# Fitting a helical minibinder to a winged helix protein

The starting design is a 68-residue minibinder made of two helices joined by a loop. Its target is a winged helix-turn-helix domain-containing protein from Streptosporangium.

Target sequence: MMVEKTGRPAYLQIVDELRGQIRAGSLQPGAALPSTAQLCERFDVSASVVKAAISVLRTEGLVVGQQGKGVFVRQAPAEPSEPVAPEMASEILEQLTQMRHSLKQMGDRLSALEAAVFEERG

Starting design: SKEEIIKKLKQLKKDKLKWLKDLEELGEIVKPEIDNEEFKKLYKEIQIQIKETKRQLSKVDEYIRILQ

Backbone model:
């Protein structure tokens, strides 16, 4: 199952797929969702995309997180709430913060290699 | 050696390309939501990071050419 490069955001395509599995009973009430890592591998997307998809499903009342145990299909779906933005924004900000640290480290690697390039070229 | 530097540059390029893919996917998550002011700010920052990553990729490619 691959996410299409269309005008529809990747995380919503993942939401559609997982929602369909929950509605069809392939993911039964009380069952654990695959881990973030497993979903990243299955859909060939980053953790940020998977976390956004899970946030939508949680706001729709289809899944619930259990601390230290993962994300589970809710036993009785709740009514979806109207606003999803603050919870999704918090998760995206966390991912962007982690990405900033990694980008700084890669910039430092580039700077070190730049010095080596000019020394080697002479 | 030149060969060692080129290998490190190619690995860095691979890492940055993967990072660019992650940034672009994050941008696609946020883009439909930019009517919300918080997501608009996040989208702007993501675009800045994409631009910087692309600039660094161009430098990596140039340095590989210089040593080859």
């Amino acid at each position: 199952m691959m996410v299409e490069k269309t005008g529809r955001p990747a995380y919503l395509q993942i939401v559609d797929e997982l929602r369909g599995q929950i509605r069809a009973g392939s993911l039964q009430p009380g069952a654990a969702l695959p881990s973030t890592a497993q979903l990243c591998e299955r859909f060939d997307v980053s953790a940020s995309v998977v976390k956004a998809a899970i946030s939508v499903l949680r706001t729709e009342g289809l899944v619930v997180g259990q601390q230290g145990k993962g994300v589970f299909v809710r036993q009785a779906p709740a009514e979806p709430s109207e606003p999803v933005a603050p919870e999704m924004a918090s998760e995206i900000l966390e991912q962007l913060t982690q990405m900033r640290h990694s980008l700084k480290q890669m910039g430092d690697r580039l700077s070190a290699l730049e010095a080596a390039v000019f020394e080697e070229r002479g | 050696s030149k060969e060692e530097i080129i290998k490190k540059l190619k690995q860095l390029k691979k890492d940055k390309l993967k990072w660019l893919k992650d940034l672009e996917e994050l941008g696609e998550i946020v883009k439909p939501e930019i009517d919300n002011e918080e997501f608009k700010k996040l989208y702007k920052e993501i675009q800045i990071q994409i631009k910087e990553t692309k600039r660094q990729l161009s430098k990596v490619d140039e340095y590989i050419r210089i040593l080859q």

Both binder helices lie along a long target helix, from about Ala85 to Arg121, and meet a stripe of nonpolar side chains that includes Ile92, Leu96, Met99, Met106 and Leu110. Near the binder's loop, the end of helix 1 also reaches a second target patch around Tyr11, Ser46 and Val49.

All structures and binding outcomes here are computed predictions, not assay measurements. Each trial makes a substitution in the binder and compares it with the working design, the best version so far.

## 1. E33M

E33M leaves predicted binding about where it was. Glu33, in the binder's loop, hydrogen bonds to the target's Tyr11 and rests against Met88. Methionine gives up that bond, keeps Met88 and adds the target's Val84. The polar and nonpolar options seem to be worth about the same, and Glu33 stays.

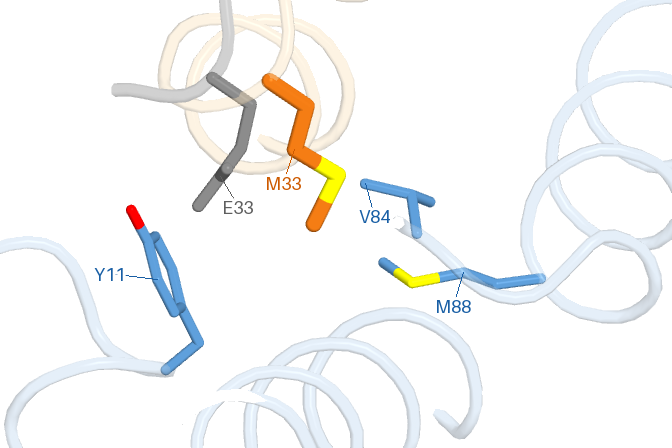
E33M with the target's Tyr11, Val84 and Met88, showing the old side chain in gray, the new one in orange and target residues in blue. Only one of the repeated predictions is pictured each time, with dashes for its possible hydrogen bonds; a bond that most other predictions lack is treated as absent in the text.

## 2. L67Y

Against the working design, L67Y is predicted to bind worse. Leu67, at the end of helix 2, sits against the target's Val117 and Glu120. The tyrosine variant cannot be placed reliably on the target, so there are no new contacts to read. Crowding by the larger ring is only a guess. Leu67 is kept.

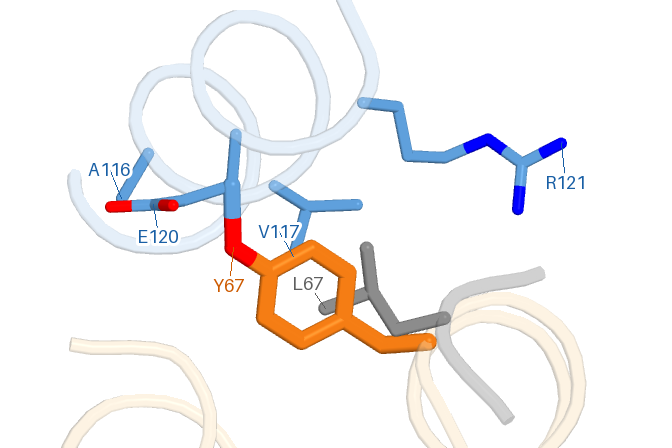
L67Y with the target's Ala116, Val117, Glu120 and Arg121.

## 3. E25Q

The prediction for E25Q is essentially no change. Glu25, on helix 1, hydrogen bonds to the target's Ser46. Neutral glutamine lies against Val49 instead, while the binder's distant Lys59 loses touch with the target's Leu110. The bond to Ser46 appears dispensable here, but Glu25 remains.

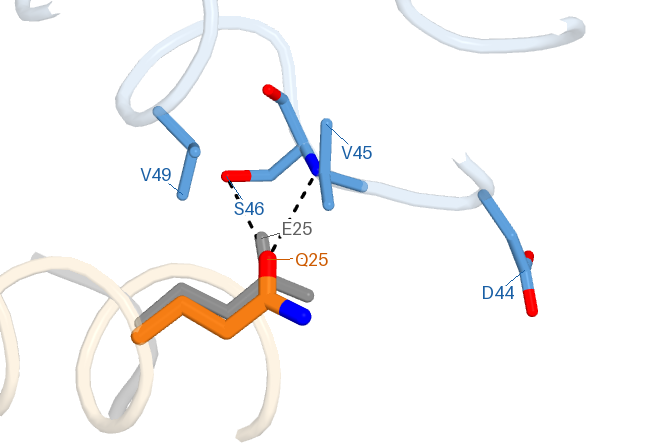
E25Q with the target's Asp44, Val45, Ser46 and Val49.

## 4. K2Y

With K2Y, the binder is expected to hold the target less well. Lys2, at the start of helix 1, leans on the target's Glu120 and makes a backbone hydrogen bond to it. Tyrosine yields no trustworthy bound arrangement. Losing a positive charge beside a glutamate may matter, though the cause is uncertain. Lys2 stays.

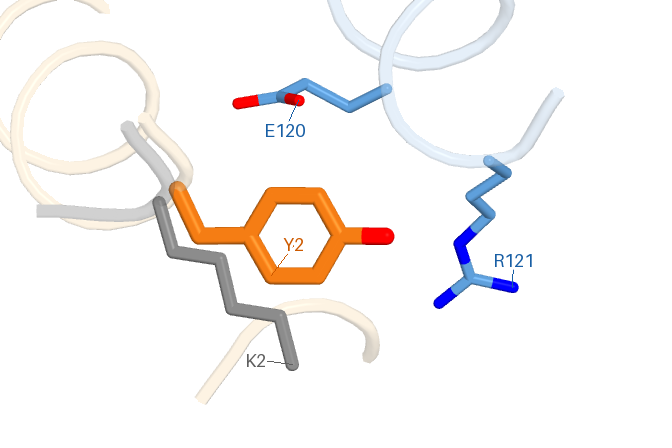
K2Y with the target's Glu120 and Arg121.

## 5. D22E

For D22E, predicted binding goes up. Asp22, on helix 1, only grazes the target's Met99. Glutamate carries the same charge one carbon farther out and brushes Ser46 as well.

The firmer gains are nearby, where the binder's Leu23 now meets the target's Leu103 and its Leu26 meets Met99. Glutamate generally suits a helix better than aspartate, so it may help this stretch settle against the target. D22E enters the working design.

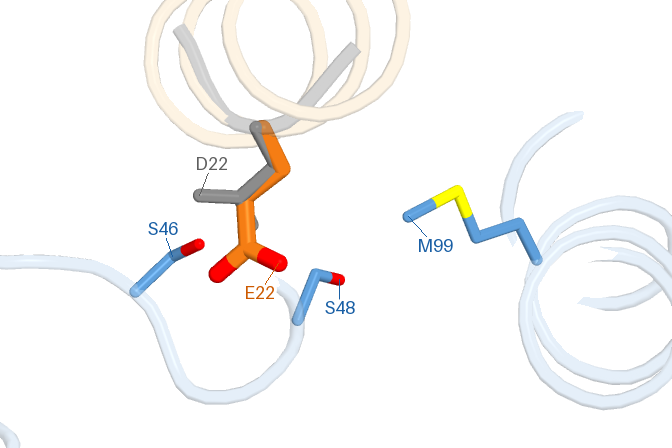
D22E with the target's Ser46, Ser48 and Met99.

## 6. K16H

K16H comes out ahead of the working design in predicted binding. Both lysine and histidine at this helix 1 position rest on the target's Met106, and a compact, mostly neutral ring may suit that nonpolar neighbor better.

Elsewhere, the binder's Trp19 and Gln49 gain hydrogen bonds to the target backbone at Met99 and Leu96, respectively, and Glu22 settles against Ser46. The binder's Trp19 and Leu23 leave Leu103, and Lys2 loses its packing on Glu120. With such mixed shifts, no single contact explains the gain. K16H is carried forward.

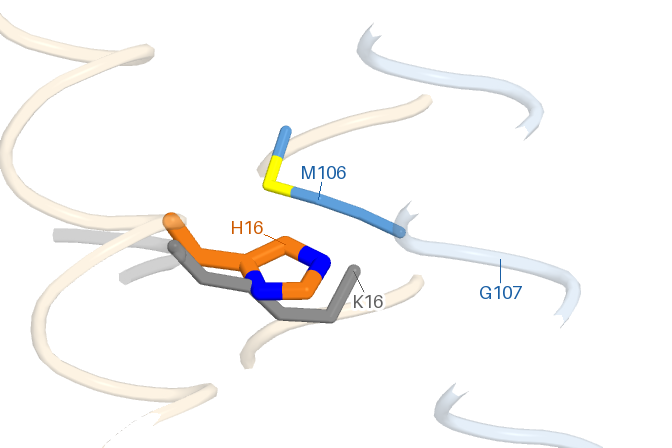
K16H with the target's Met106 and Gly107.

## 7. L42R

The binding prediction for L42R is a loss. Leu42, on helix 2, nestles among the target's Ala89, Ile92, Leu93 and Leu96. Arginine still touches the last three and hydrogen bonds to the backbone of Ala89. That bond probably cannot repay the cost of putting a long, charged side chain in a greasy patch. Leu42 is retained.

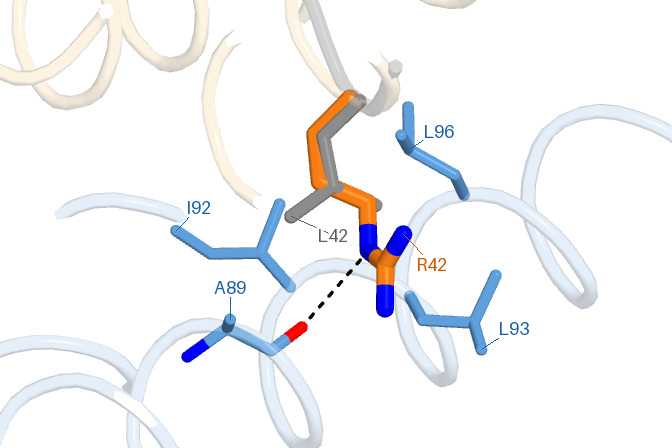
L42R with the target's Ala89, Ile92, Leu93 and Leu96.

## 8. L23I

With L23I, the modelled grip is about the same. Either isomer at this helix 1 position contacts the target's Met99, and the binder's Pro32 picks up the target's Pro9 in the variant. The site appears to accept either branching pattern, and Leu23 stays.

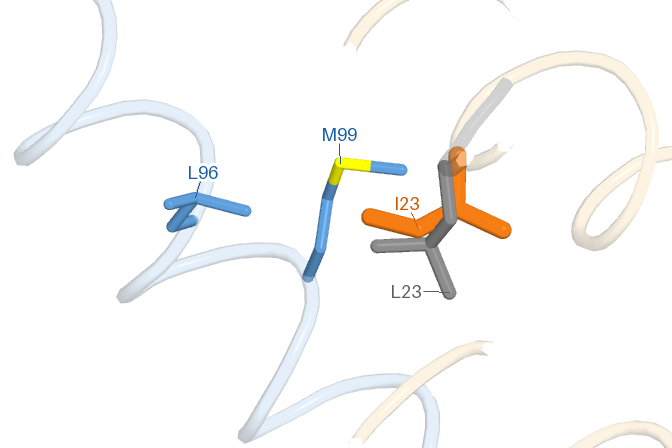
L23I with the target's Leu96 and Met99.

## 9. K8R

Predicted binding holds steady with K8R. Lys8, early in helix 1, lies against the target's Leu113, as does arginine. Both offer a hydrocarbon stretch ending in a positive charge, which likely makes them interchangeable here. Lys8 remains.

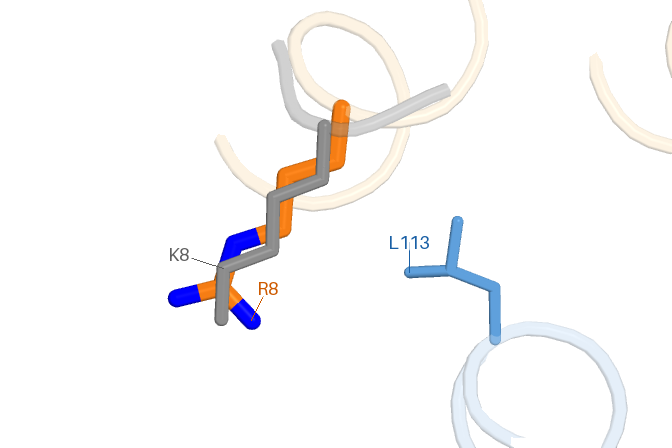
K8R with the target's Leu113.

## 10. W19V

W19V is computed to be roughly equivalent to the working design. Trp19, midway along helix 1, covers the target's Met99, Ser102 and Met106 and hydrogen bonds to the backbone of Met99. The much smaller valine keeps only Met106. Shedding so much without a penalty suggests that tryptophan's contacts are worth little or come with an offsetting cost. The substitution is not adopted.

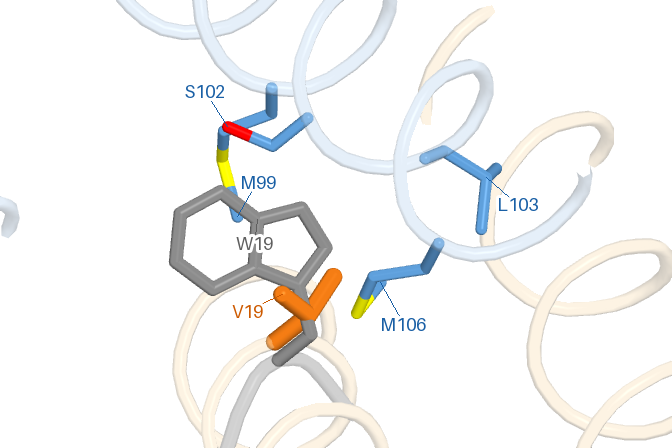
W19V with the target's Met99, Ser102, Leu103 and Met106.

## 11. I5P

For I5P, the predicted result is no real change. Ile5 contacts the target's Ala116 and Glu120. Proline keeps only Ala116, and the binder's Glu22 slips off the target's Ser46. Proline usually disrupts helices, but is often tolerated near their start, which may spare it here. Ile5 stays.

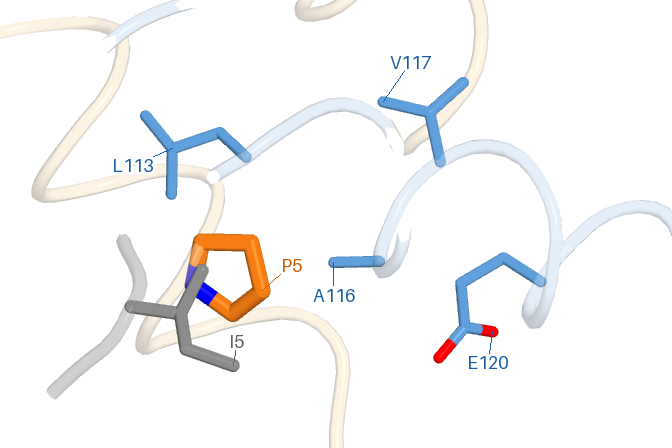
I5P with the target's Leu113, Ala116, Val117 and Glu120.

## 12. W19F

With W19F, the binder is predicted to grip the target better. Phenylalanine gives up tryptophan's contact with the target's Ser102 and its backbone hydrogen bond to Met99. It still covers Met99 and Met106, and it reaches Leu103, so its partners are now all nonpolar.

Read alongside valine, this suggests a matter of fit: valine is too short to span the patch, tryptophan may be awkwardly large, and phenylalanine falls between them. W19F joins the working design.

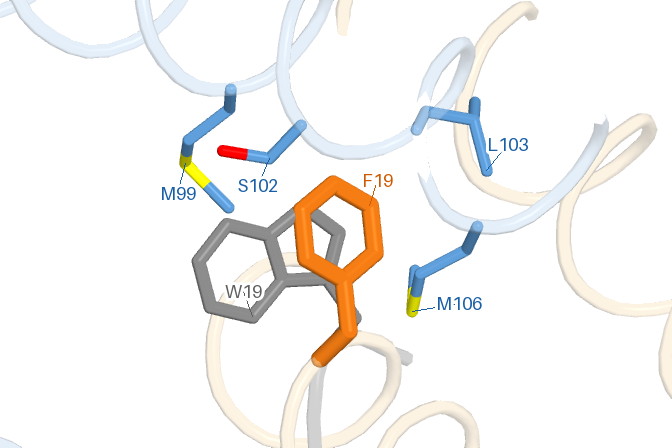
W19F with the target's Met99, Ser102, Leu103 and Met106.

## 13. L26I

L26I makes little difference to predicted binding. Leu26, on helix 1, bridges the target's two surfaces, touching Ser48 on one and Ile92 and Met99 on the other. Isoleucine exchanges Ile92 for Gln95 and keeps the rest, apparently an even trade. Leu26 is kept.

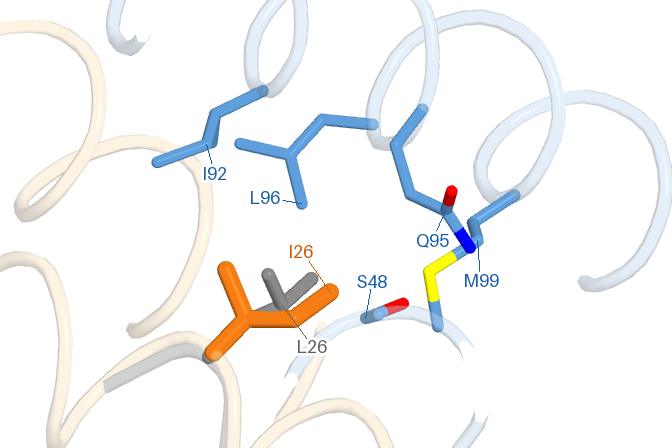
L26I with the target's Ser48, Ile92, Gln95, Leu96 and Met99.

## 14. L42W

L42W falls behind the working design in predicted binding. Tryptophan meets the same target residues as leucine: Ala89, Ile92, Leu93 and Leu96. Farther away, the binder's Glu22 loses a hydrogen bond to Ser48 and its contact with Met99, and Gln49 loses its bond to the Leu96 backbone. New contacts from the binder's Phe19 to Ser102, Lys21 to the Asp44 backbone and Ile29 to Ser48 evidently do not compensate.

The bulky ring may shift how the binder sits. Together with arginine, it suggests that this site prefers a modest nonpolar side chain, and Leu42 stays.

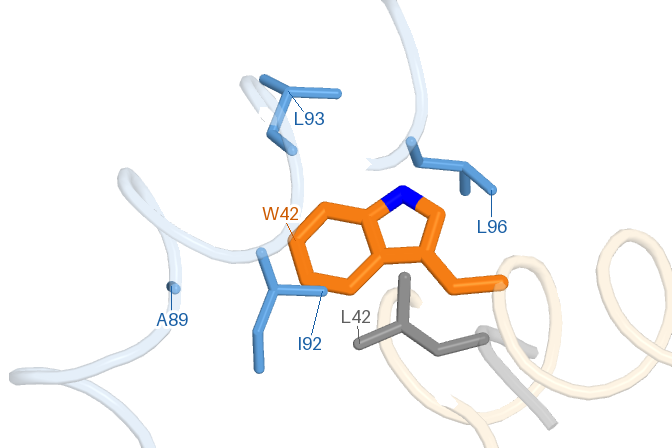
L42W with the target's Ala89, Ile92, Leu93 and Leu96.

## 15. Q56E

The computed verdict on Q56E is no appreciable change. Gln56, on helix 2, lies on the target's Leu110 and hydrogen bonds to the backbone of Gly107. Glutamate, which lacks the amide donor, keeps only Leu110, and the binder's Tyr63 and Ile66 lose the target's Phe118. These contacts seem expendable, but Gln56 remains.

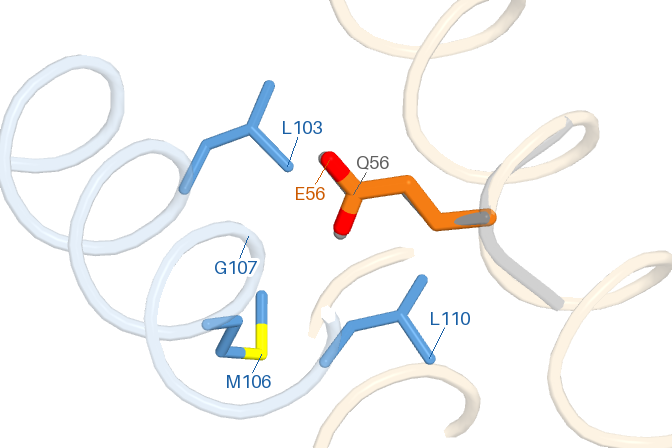
Q56E with the target's Leu103, Met106, Gly107 and Leu110.

## 16. S1K

With S1K, the expected hold on the target is much the same. Both serine and lysine at the binder's tip only skim the target's Glu120. No salt bridge forms, perhaps because a chain end is mobile. Ser1 stays.

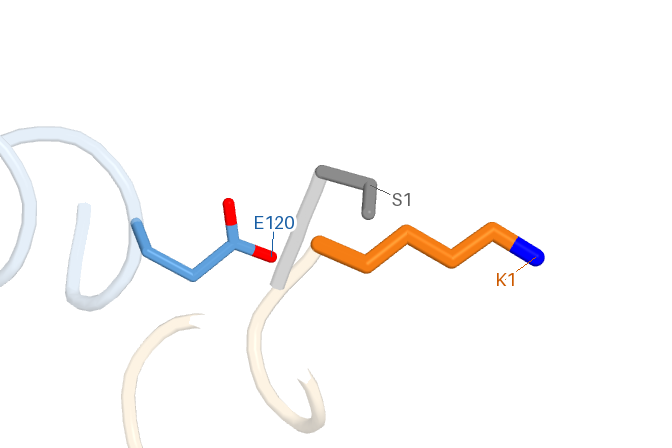
S1K with the target's Glu120.

## 17. E52Q

Predicted binding stays level with E52Q. Glutamate and glutamine at this helix 2 position both touch the target's Leu103, so the charge seems unimportant. The binder's Glu22 loses the target's Ser48 and Met99, and its Leu67 loses Glu120, without evident cost. Glu22's similar losses under L42W may therefore not explain that outcome. Glu52 is kept.

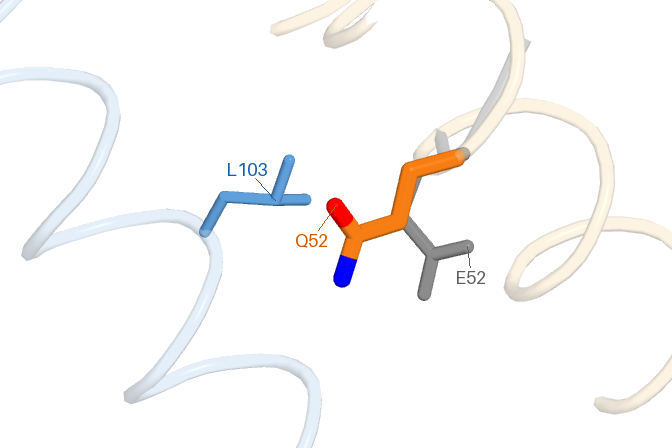
E52Q with the target's Leu103.

## The final design

The best design combines D22E, K16H and W19F, all on helix 1. It is predicted to bind far better than the starting design, with a confidently modelled interface.

Final design: SKEEIIKKLKQLKKDHLKFLKELEELGEIVKPEIDNEEFKKLYKEIQIQIKETKRQLSKVDEYIRILQ

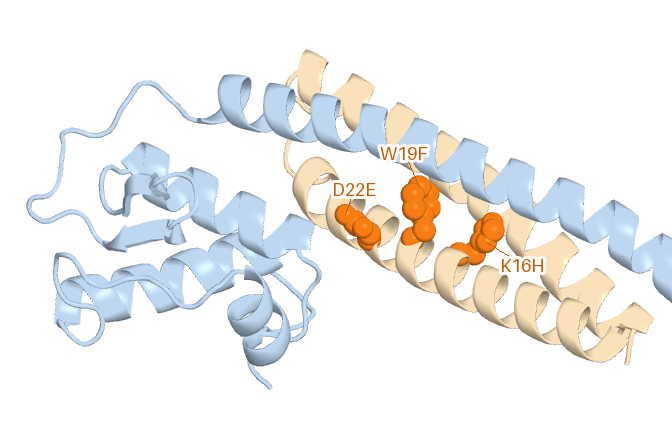
The whole final complex, with the target in pale blue, the binder in pale orange and side chains that differ from the start as orange spheres.

## What this target wants

The predictions favor well-sized nonpolar side chains along the target's long helix. Phenylalanine at binder position 19 spans the target's Met99, Leu103 and Met106, and histidine is preferred to lysine at position 16, beside Met106. Leucine at position 42 suits the patch formed by Ala89, Ile92, Leu93 and Leu96. Positions 23 and 26 accept leucine or isoleucine.

At binder position 22, the predictions favor glutamate over aspartate, and in the final model it hydrogen bonds to the target's Ser48 and Gln95. The binder's Leu12, Phe39 and Tyr63 also make broad contacts, while its Asp15 and Glu45 form salt bridges with the target's Arg109 and Arg100, respectively. None of these five was varied, so their importance is inferred from structure alone.

Binder positions 1, 5, 8, 25, 33, 52 and 56 tolerate the alternatives tried, without predicted benefit. The substitutions to avoid, by these predictions, are arginine or tryptophan at position 42, and tyrosine in place of Lys2 or Leu67, where the binder's two ends meet the target near Glu120.